Consider a lysine on the target's surface, on a helix just before the chain turns into a loop. Three neighbouring stretches of the problem meet around it: a greasy helix face, a charged loop and the protein's own first few residues. The target is a RimJ/RimL family protein N-acetyltransferase, and enzymes of this family move an acetyl group from acetyl-CoA onto an amine. Everything said here about structure and binding is what a structure prediction model expects, not a measurement, and real binding may differ.

Target sequence: MKFPNAYPFLEKSSIFFEDFALVPIRYQDRVNIMKWRNEQIYHLRQSEPLTKKNQDKYFKSVVAKLFIQEKPDQVLFSFLKDDICIGYGGLVHINWIDKHAEISFIMDTSLEKIDFHKNWSIFLSLIEEVAFKGLFLHKIFVYAFDLRPHLYETLKKSNYFLDARLIEHCYFDGSFKDVVIYSKLSGQ
Starting binder, a 93-residue minibinder: RRRRSRSSSEVEEEVEQLLELLKLVFTEEQAAALAAFLERLAANPGMTEAEVMAEIRRALRERGPSPEASAGVTQNDLAGLMMRIVRALRALQ

Backbone model:
Amino acid sequence: MKFPNAYPFLEKSSIFFEDFALVPIRYQDRVNIMKWRNEQIYHLRQSEPLTKKNQDKYFKSVVAKLFIQEKPDQVLFSFLKDDICIGYGGLVHINWIDKHAEISFIMDTSLEKIDFHKNWSIFLSLIEEVAFKGLFLHKIFVYAFDLRPHLYETLKKSNYFLDARLIEHCYFDGSFKDVVIYSKLSGQ
Amino acid sequence: RRRRSRSSSEVEEEVEQLLELLKLVFTEEQAAALAAFLERLAANPGMTEAEVMAEIRRALRERGPSPEASAGVTQNDLAGLMMRIVRALRALQ
Repeated sequence: MKFPNAYPFLEKSSIFFEDFALVPIRYQDRVNIMKWRNEQIYHLRQSEPLTKKNQDKYFKSVVAKLFIQEKPDQVLFSFLKDDICIGYGGLVHINWIDKHAEISFIMDTSLEKIDFHKNWSIFLSLIEEVAFKGLFLHKIFVYAFDLRPHLYETLKKSNYFLDARLIEHCYFDGSFKDVVIYSKLSGQ
Repeated sequence: RRRRSRSSSEVEEEVEQLLELLKLVFTEEQAAALAAFLERLAANPGMTEAEVMAEIRRALRERGPSPEASAGVTQNDLAGLMMRIVRALRALQ
């Protein structure tokens, strides 16, 4: 049937910059999202590859219901260039009392090596508008397993500050690794 | 660039989308009955939003969805959805 395309808690559900957009997560993008997550499992908290059957089910149930929820614990977007989905992300673990949320973003695997900084920077500028102007959050942050150091330069250039390094806070690939938290406050 | 008020066709599409959301939680038969109910509330210009919300919450107590079908969706979420439908229906006038 027709998949929902507007969130109840946002006055404007889509945000645009040049040929880029964040739009509410689209059903047609679910297969590419599955593909990208499976290709990038090395830095994700995903123990097994996703299947098409489970992805279809997840979108028709959990994801579709996000469009009914007034105070969801996550809000998800497709990241578009020229109407073509090149990634997805949003705000997860939204705390409506303390007014903070974690940023999640995964882009087309080929873009991890080409234009990484540009695409991340554009996504960050768009998701900040959602968080600070749309949801009136106070703080957003990236919770990063210490597996992609080049991400930290992008975050610093986008005016995120190193908030914490959690020593040996995650287990990946047979060893304990740090978690790095980069944050941004509303108004800054 | 945002530059105009919404056309009636845009509001009609919004109503259709919102009514489809009812079908995520209610059966087709229940959703049709709720749609008719919400149309009647929207057509009453004398009802305030508070009065409309009270009627919506009464209807949900009497005809709520199964717990399984509504997993992850609260009674407040459903009431909010129905109020969004009433507001959109009123905008078509």

That lysine is the target's K65. In the starting model, the binder's loop residues A69 and A71 each give it a backbone H-bond, and V73 rests against it. On binder helix 1, L21 and L24 cover the target's greasy patch (P4, A64, F67, I68), while Q17 reaches K2 and N5. On binder helix 4, D77 and R84 make polar contacts around F67 to E70, and L81 touches I68. This starting design is the first parent; each candidate is compared with the parent of its moment.

Q: D77 sits on the binder's helix 4. Would the D77M variant hurt the binder's grip on the target?

A: Yes, it would weaken binding, and by a large margin, the model predicts. In the parent, D77 touches the target's I68 and Q69 and H-bonds to the backbone of E70. With M77, the model no longer settles on a way to dock the binder. Methionine carries no charge, and losing aspartate's negative charge is a likely part of the trouble. The parent stays.

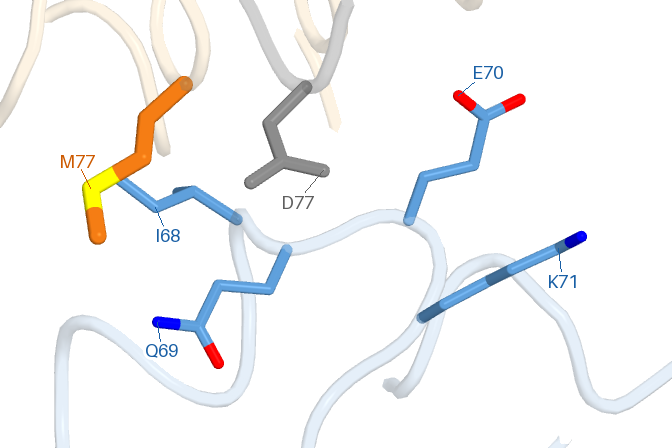
Close-up of D77M, with the old side chain gray, the new one orange and the target's I68, Q69, E70 and K71 blue. Here and below, any dashes link polar atoms that lie close in one sampled model; the text counts only contacts that most of the models share.

Q: Now two swaps at once, E20R on helix 1 and R84V on helix 4. Should the pair be considered a gain-of-binding variant?

A: No, it loses binding, and the predicted loss is large. E20 has only a marginal contact with the target's M1, but R84 lies against P8 and H-bonds to the backbone of F67. Neither new residue has a dependable modelled position at the target. Valine is uncharged and cannot make arginine's polar contact, which may matter here, though the pair leaves the blame unassigned. The parent stays.

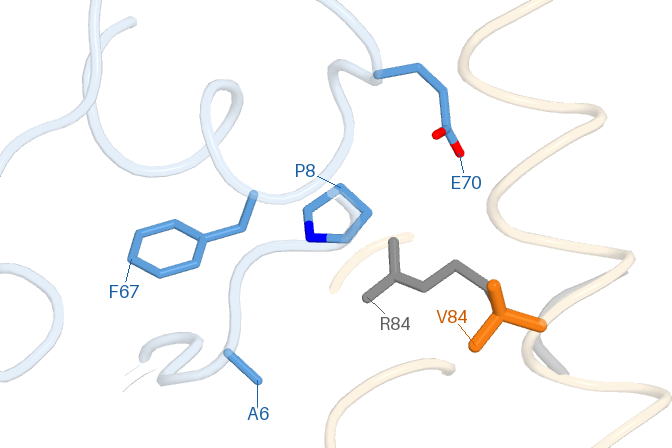
Close-up of R84V, laid onto the earlier design's pose, with the target's A6, P8, F67 and E70.

Q: Next, V73M in the loop together with D77Q on helix 4. Assuming this variant were built, would it beat the parent at binding the target?

A: Probably not; it would fall far short, by the model's estimate. V73 rests on the target's K65, and D77 has the I68, Q69 and E70 contacts described above. In the candidate, the predicted interface dissolves into uncertainty. Glutamine is still polar but has no charge, so the missing charge could again be a factor. V73M came along too, so neither swap can be singled out. The parent stays.

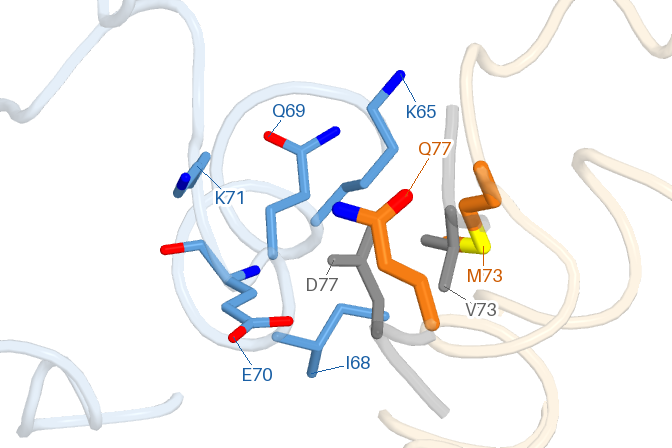
Close-up of D77Q and V73M, with the target's K65, I68, Q69, E70 and K71.

Q: Q17 sits on helix 1, facing the start of the target's chain. If the Q17M variant were made, would it lose grip on the target?

A: No, its predicted grip stays about the same. Q17 touches K2 and H-bonds to N5; M17 gives up that H-bond but touches K2, P4 and N5. A plausible reading is that methionine's greasy contact roughly pays for the lost polar one. The parent stays.

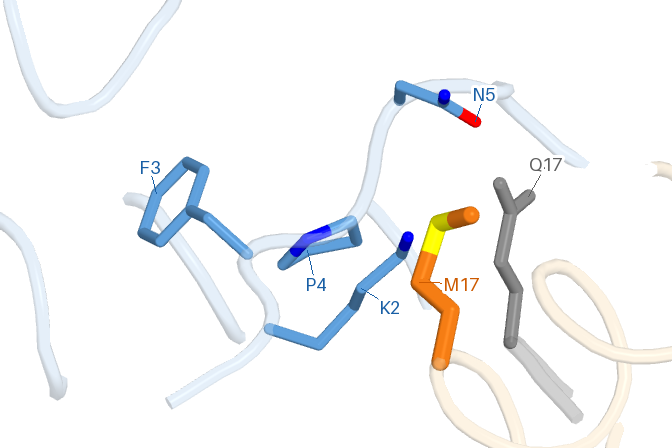
Close-up of Q17M, with the target's K2, F3, P4 and N5.

Q: Back to helix 4, this time with an aromatic ring. Should I prioritize D77Y when choosing which binders to make?

A: No, deprioritize it; predicted binding falls steeply. The parent's D77 contacts with I68, Q69 and the backbone of E70 have no reliable replacement, because the model cannot place the candidate with any assurance. Tyrosine is polar at its tip but uncharged and much larger than aspartate, and either difference might be to blame. The parent stays.

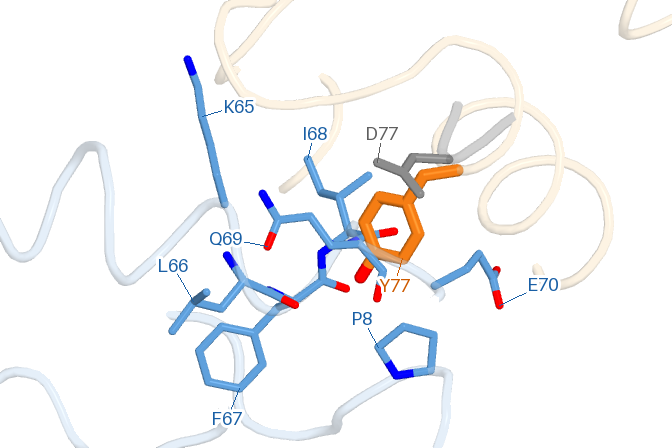
Close-up of D77Y, laid onto the earlier design's pose, with the target's P8, K65, L66, F67, I68, Q69 and E70.

Q: R2 lies in the loose leading segment of the binder. Would the R2W variant hurt the binder's grip on the target?

A: No, binding should hold steady, according to the model. Neither R2 nor W2 keeps a lasting contact with the target. The binder's L24 picks up a contact with the target's M1, but that brings no clear predicted benefit. The parent stays.

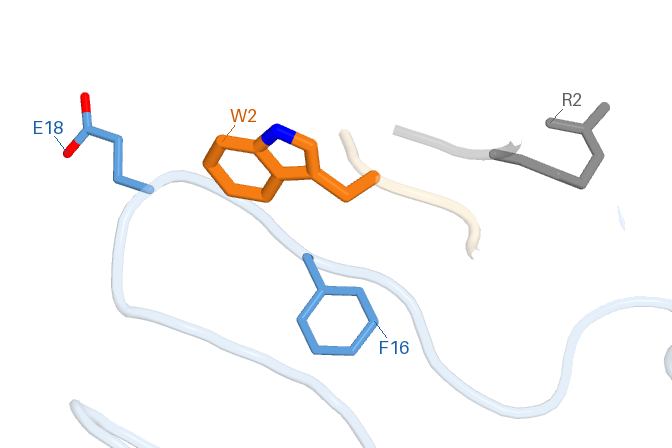
Close-up of R2W, with the old binder laid onto the new pose and the target's F16 and E18.

Q: Two swaps arrive together: L18N on helix 1 and A71K in the loop. Should this candidate be considered a gain-of-binding variant?

A: Yes, it gains binding, and the predicted gain is large. Yet the swapped residues show little change of their own: position 18 has no lasting target contact before or after, and position 71 keeps its backbone H-bond to the target's K65. The shifts are elsewhere. Q17 trades its contact with K2 for an H-bond to the backbone of N5, and R84 trades its H-bond to the backbone of F67 for a salt bridge with E70. That pairing of opposite charges may help, but the contacts don't say which swap deserves credit. L18N and A71K are both carried forward in a new parent.

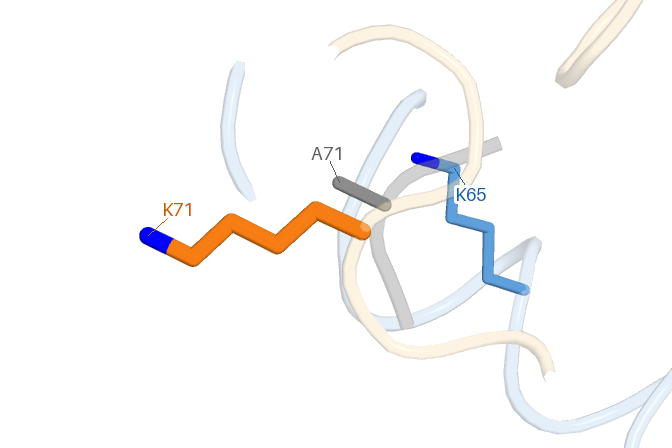
Close-up of A71K, with the target's K65.

Q: L81 is on helix 4, one turn along from D77. Assuming the L81A variant were built, would it beat the parent at binding the target?

A: Probably not; it is predicted to fall far short. L81 lies against the target's I68, and with A81 the model loses its confident docking. Alanine is much smaller, so it likely offers I68 too little greasy surface. The parent stays.

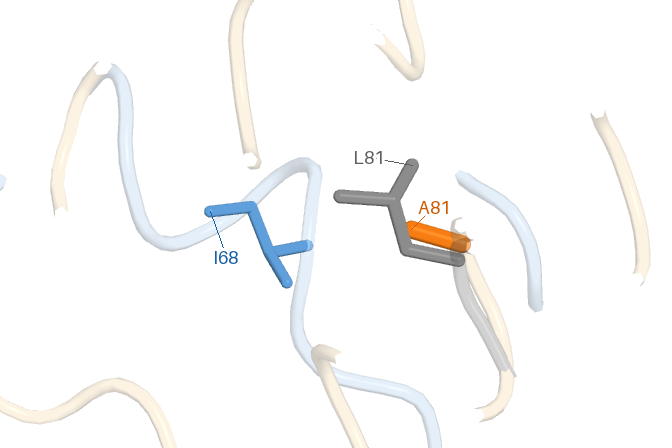
Close-up of L81A, laid onto the earlier design's pose, with the target's I68.

Q: A59 is on helix 3. If the A59V variant were made, would it lose grip on the target?

A: No, its predicted grip stays the same. Neither alanine nor the slightly larger valine has a lasting target contact, so there is little at the interface for this swap to change. The parent stays.

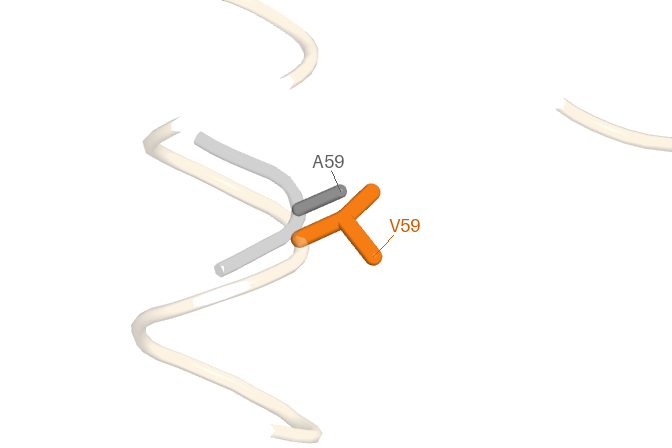
Close-up of A59V, where no target residue is close enough to be drawn.

Q: Helix 1 again, with two swaps: Q17W and E20V. Should I prioritize this candidate when choosing which binders to make?

A: No, deprioritize it; predicted binding falls, plainly though not drastically. Q17 touches P4 and H-bonds to the backbone of N5 and A6. W17 covers K2, F3 and P4 instead, without those H-bonds. E20 touches M1, and V20 does not. The binder's E16 gains a salt bridge with K2, evidently not enough to compensate. The lost polar contacts may explain the drop, but the two swaps cannot be separated. The parent stays.

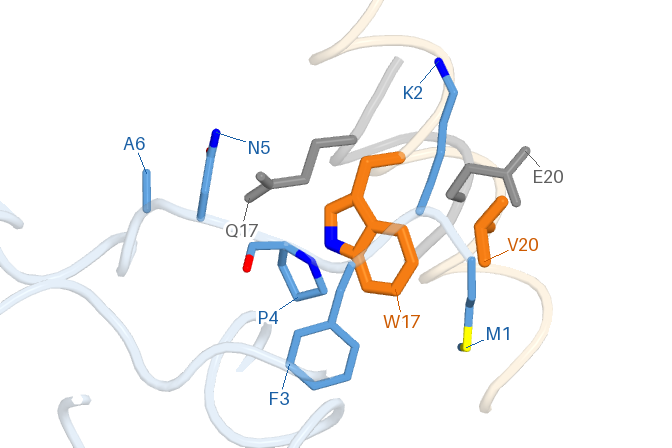
Close-up of Q17W and E20V, with the target's M1, K2, F3, P4, N5 and A6.

Q: R4 is another residue of the leading loop. Would the R4Y variant hurt the binder's grip on the target?

A: No, binding should hold steady in the model's view. Arginine has no lasting contact here, and tyrosine finds none either. The parent stays.

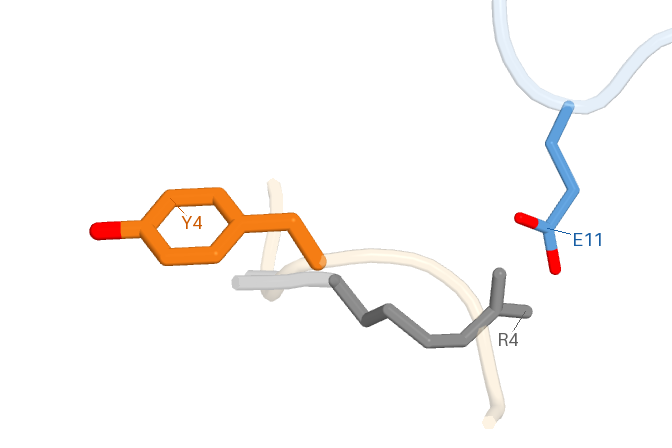
Close-up of R4Y, with the target's E11.

Q: Try L24F on helix 1 with A32E on helix 2. Should the pair be considered a gain-of-binding variant?

A: No, predicted binding is neutral. L24 touches the target's A64 and K65; F24 spreads over M1, F3, P4, K60 and A64. Position 32 has no lasting target contact either way, and V73 loses its contact with I68. The larger aromatic ring touches more residues, but more contacts need not mean a better prediction. The parent stays.

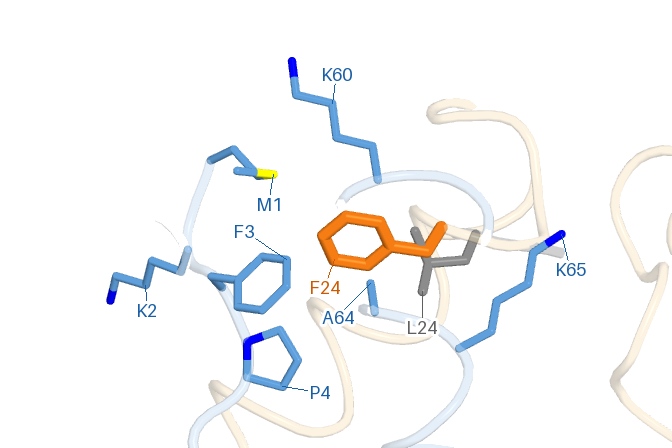
Close-up of L24F, with the target's M1, K2, F3, P4, K60, A64 and K65.

Q: Consider G72R in the loop and D77S on helix 4. Assuming this variant were built, would it beat the parent at binding the target?

A: Probably not; the model has it falling far short. G72 gives a backbone H-bond to the target's Q69, and D77 keeps its contacts with I68, Q69 and the backbone of E70. Once both are swapped, no trustworthy arrangement emerges. Serine is small and polar but uncharged, so lost charge may contribute; so may arginine's bulk in place of glycine. The pair doesn't tell them apart. The parent stays.

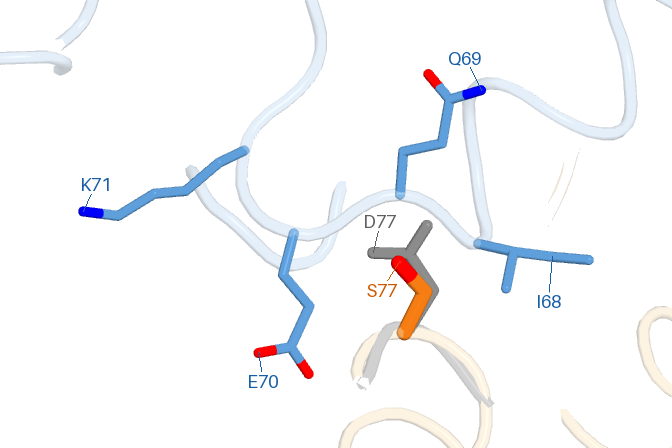
Close-up of D77S, laid onto the earlier design's pose, with the target's I68, Q69, E70 and K71.

Q: R87 lies further along helix 4. If the R87N variant were made, would it lose grip on the target?

A: No, its predicted grip stays the same. Asparagine removes a positive charge, but neither residue has a lasting contact with the target. The parent stays.

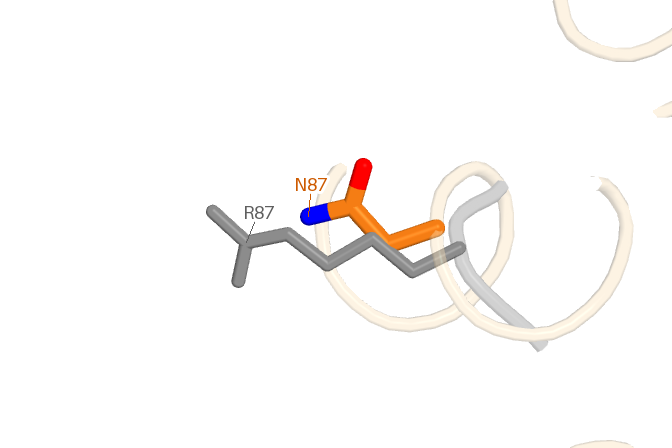
Close-up of R87N, where no target residue is close enough to be drawn.

Q: Position 24 returns, now with a smaller side chain. Should I prioritize L24V when choosing which binders to make?

A: Yes, prioritize it; predicted binding rises, by a clear margin. V24 keeps the contacts L24 had, with the target's A64 and K65. Around it, L21 gains A64 and Q17 gains F3, while Q17 loses its H-bond to the backbone of N5 and V73 loses I68. Valine's smaller size perhaps leaves room for its neighbours to settle closer. L24V joins L18N and A71K in the new parent.

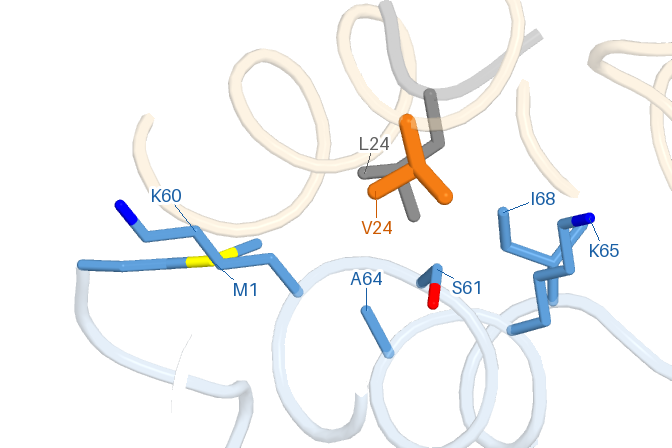
Close-up of L24V, with the target's M1, K60, S61, A64, K65 and I68.

Q: Two loop residues change together, R6L and F26W. Would this variant hurt the binder's grip on the target?

A: No, binding should hold steady, the model suggests. None of the old or new side chains keeps a lasting target contact. Nearby, V24 gains I68 while L21 loses A64, an exchange that comes out about even. The parent stays.

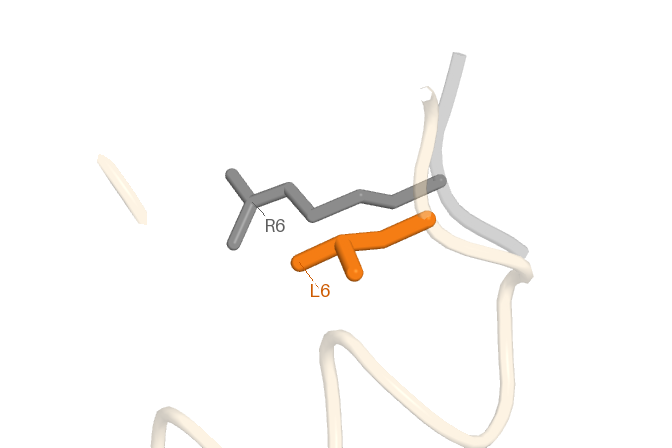
Close-up of R6L, where no target residue is close enough to be drawn.

Q: Position 71 has its lysine now. Should K71Y be considered a gain-of-binding variant?

A: No, it loses binding, with a large predicted drop. K71 gives a backbone H-bond to the target's K65, and with Y71 the model can't commit to a bound arrangement. Since that H-bond comes from the backbone, the side chain's chemistry alone doesn't account for its loss; tyrosine's bulky ring may simply suit this spot poorly. The parent stays.

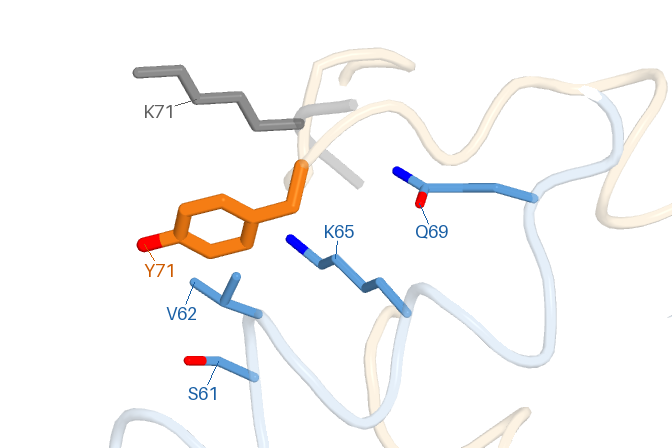
Close-up of K71Y, laid onto the earlier design's pose, with the target's S61, V62, K65 and Q69.

So the best design is the last parent, the starting binder plus L18N, A71K and L24V, and it is predicted to bind far better than the start.

Final design: RRRRSRSSSEVEEEVEQNLELLKVVFTEEQAAALAAFLERLAANPGMTEAEVMAEIRRALRERGPSPEASKGVTQNDLAGLMMRIVRALRALQ

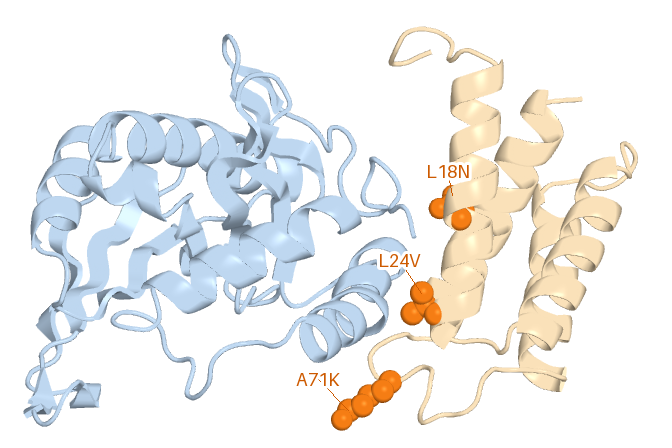
The whole final complex, with the target pale blue, the binder pale orange and the side chains that differ from the start as orange spheres.

What, then, does this target want from a binder? The predictions favor a greasy strip on helix 1, with L21 and V24 against the target's P4, A64, K65, F67 and I68. At position 24, a compact valine is favored over leucine, and phenylalanine, tried alongside A32E, brought no gain. Q17 serves the target's first residues; methionine does about as well there, while tryptophan fared worse in company with E20V.

On helix 4, the predictions favor keeping D77. All four replacements did far worse, two of them alone and two beside another swap, and all four lacked its negative charge. They also favor a full-sized greasy residue at 81, facing I68, and probably arginine at 84, near P8 and E70, though R84V was only tried with E20R.

In the loop, backbone H-bonds from A69 and K71 hold the target's K65, and one from G72 holds Q69. Lysine at 71 belongs to the best design and tyrosine there is best avoided, while G72 and V73 were only changed alongside D77, so their own needs remain open. Swaps at positions without lasting target contact, such as 2, 4, 59 and 87, left the prediction about where it was. L18N is the puzzle: it makes no lasting contact either, yet it came in with A71K on a large gain, and its share remains unknown.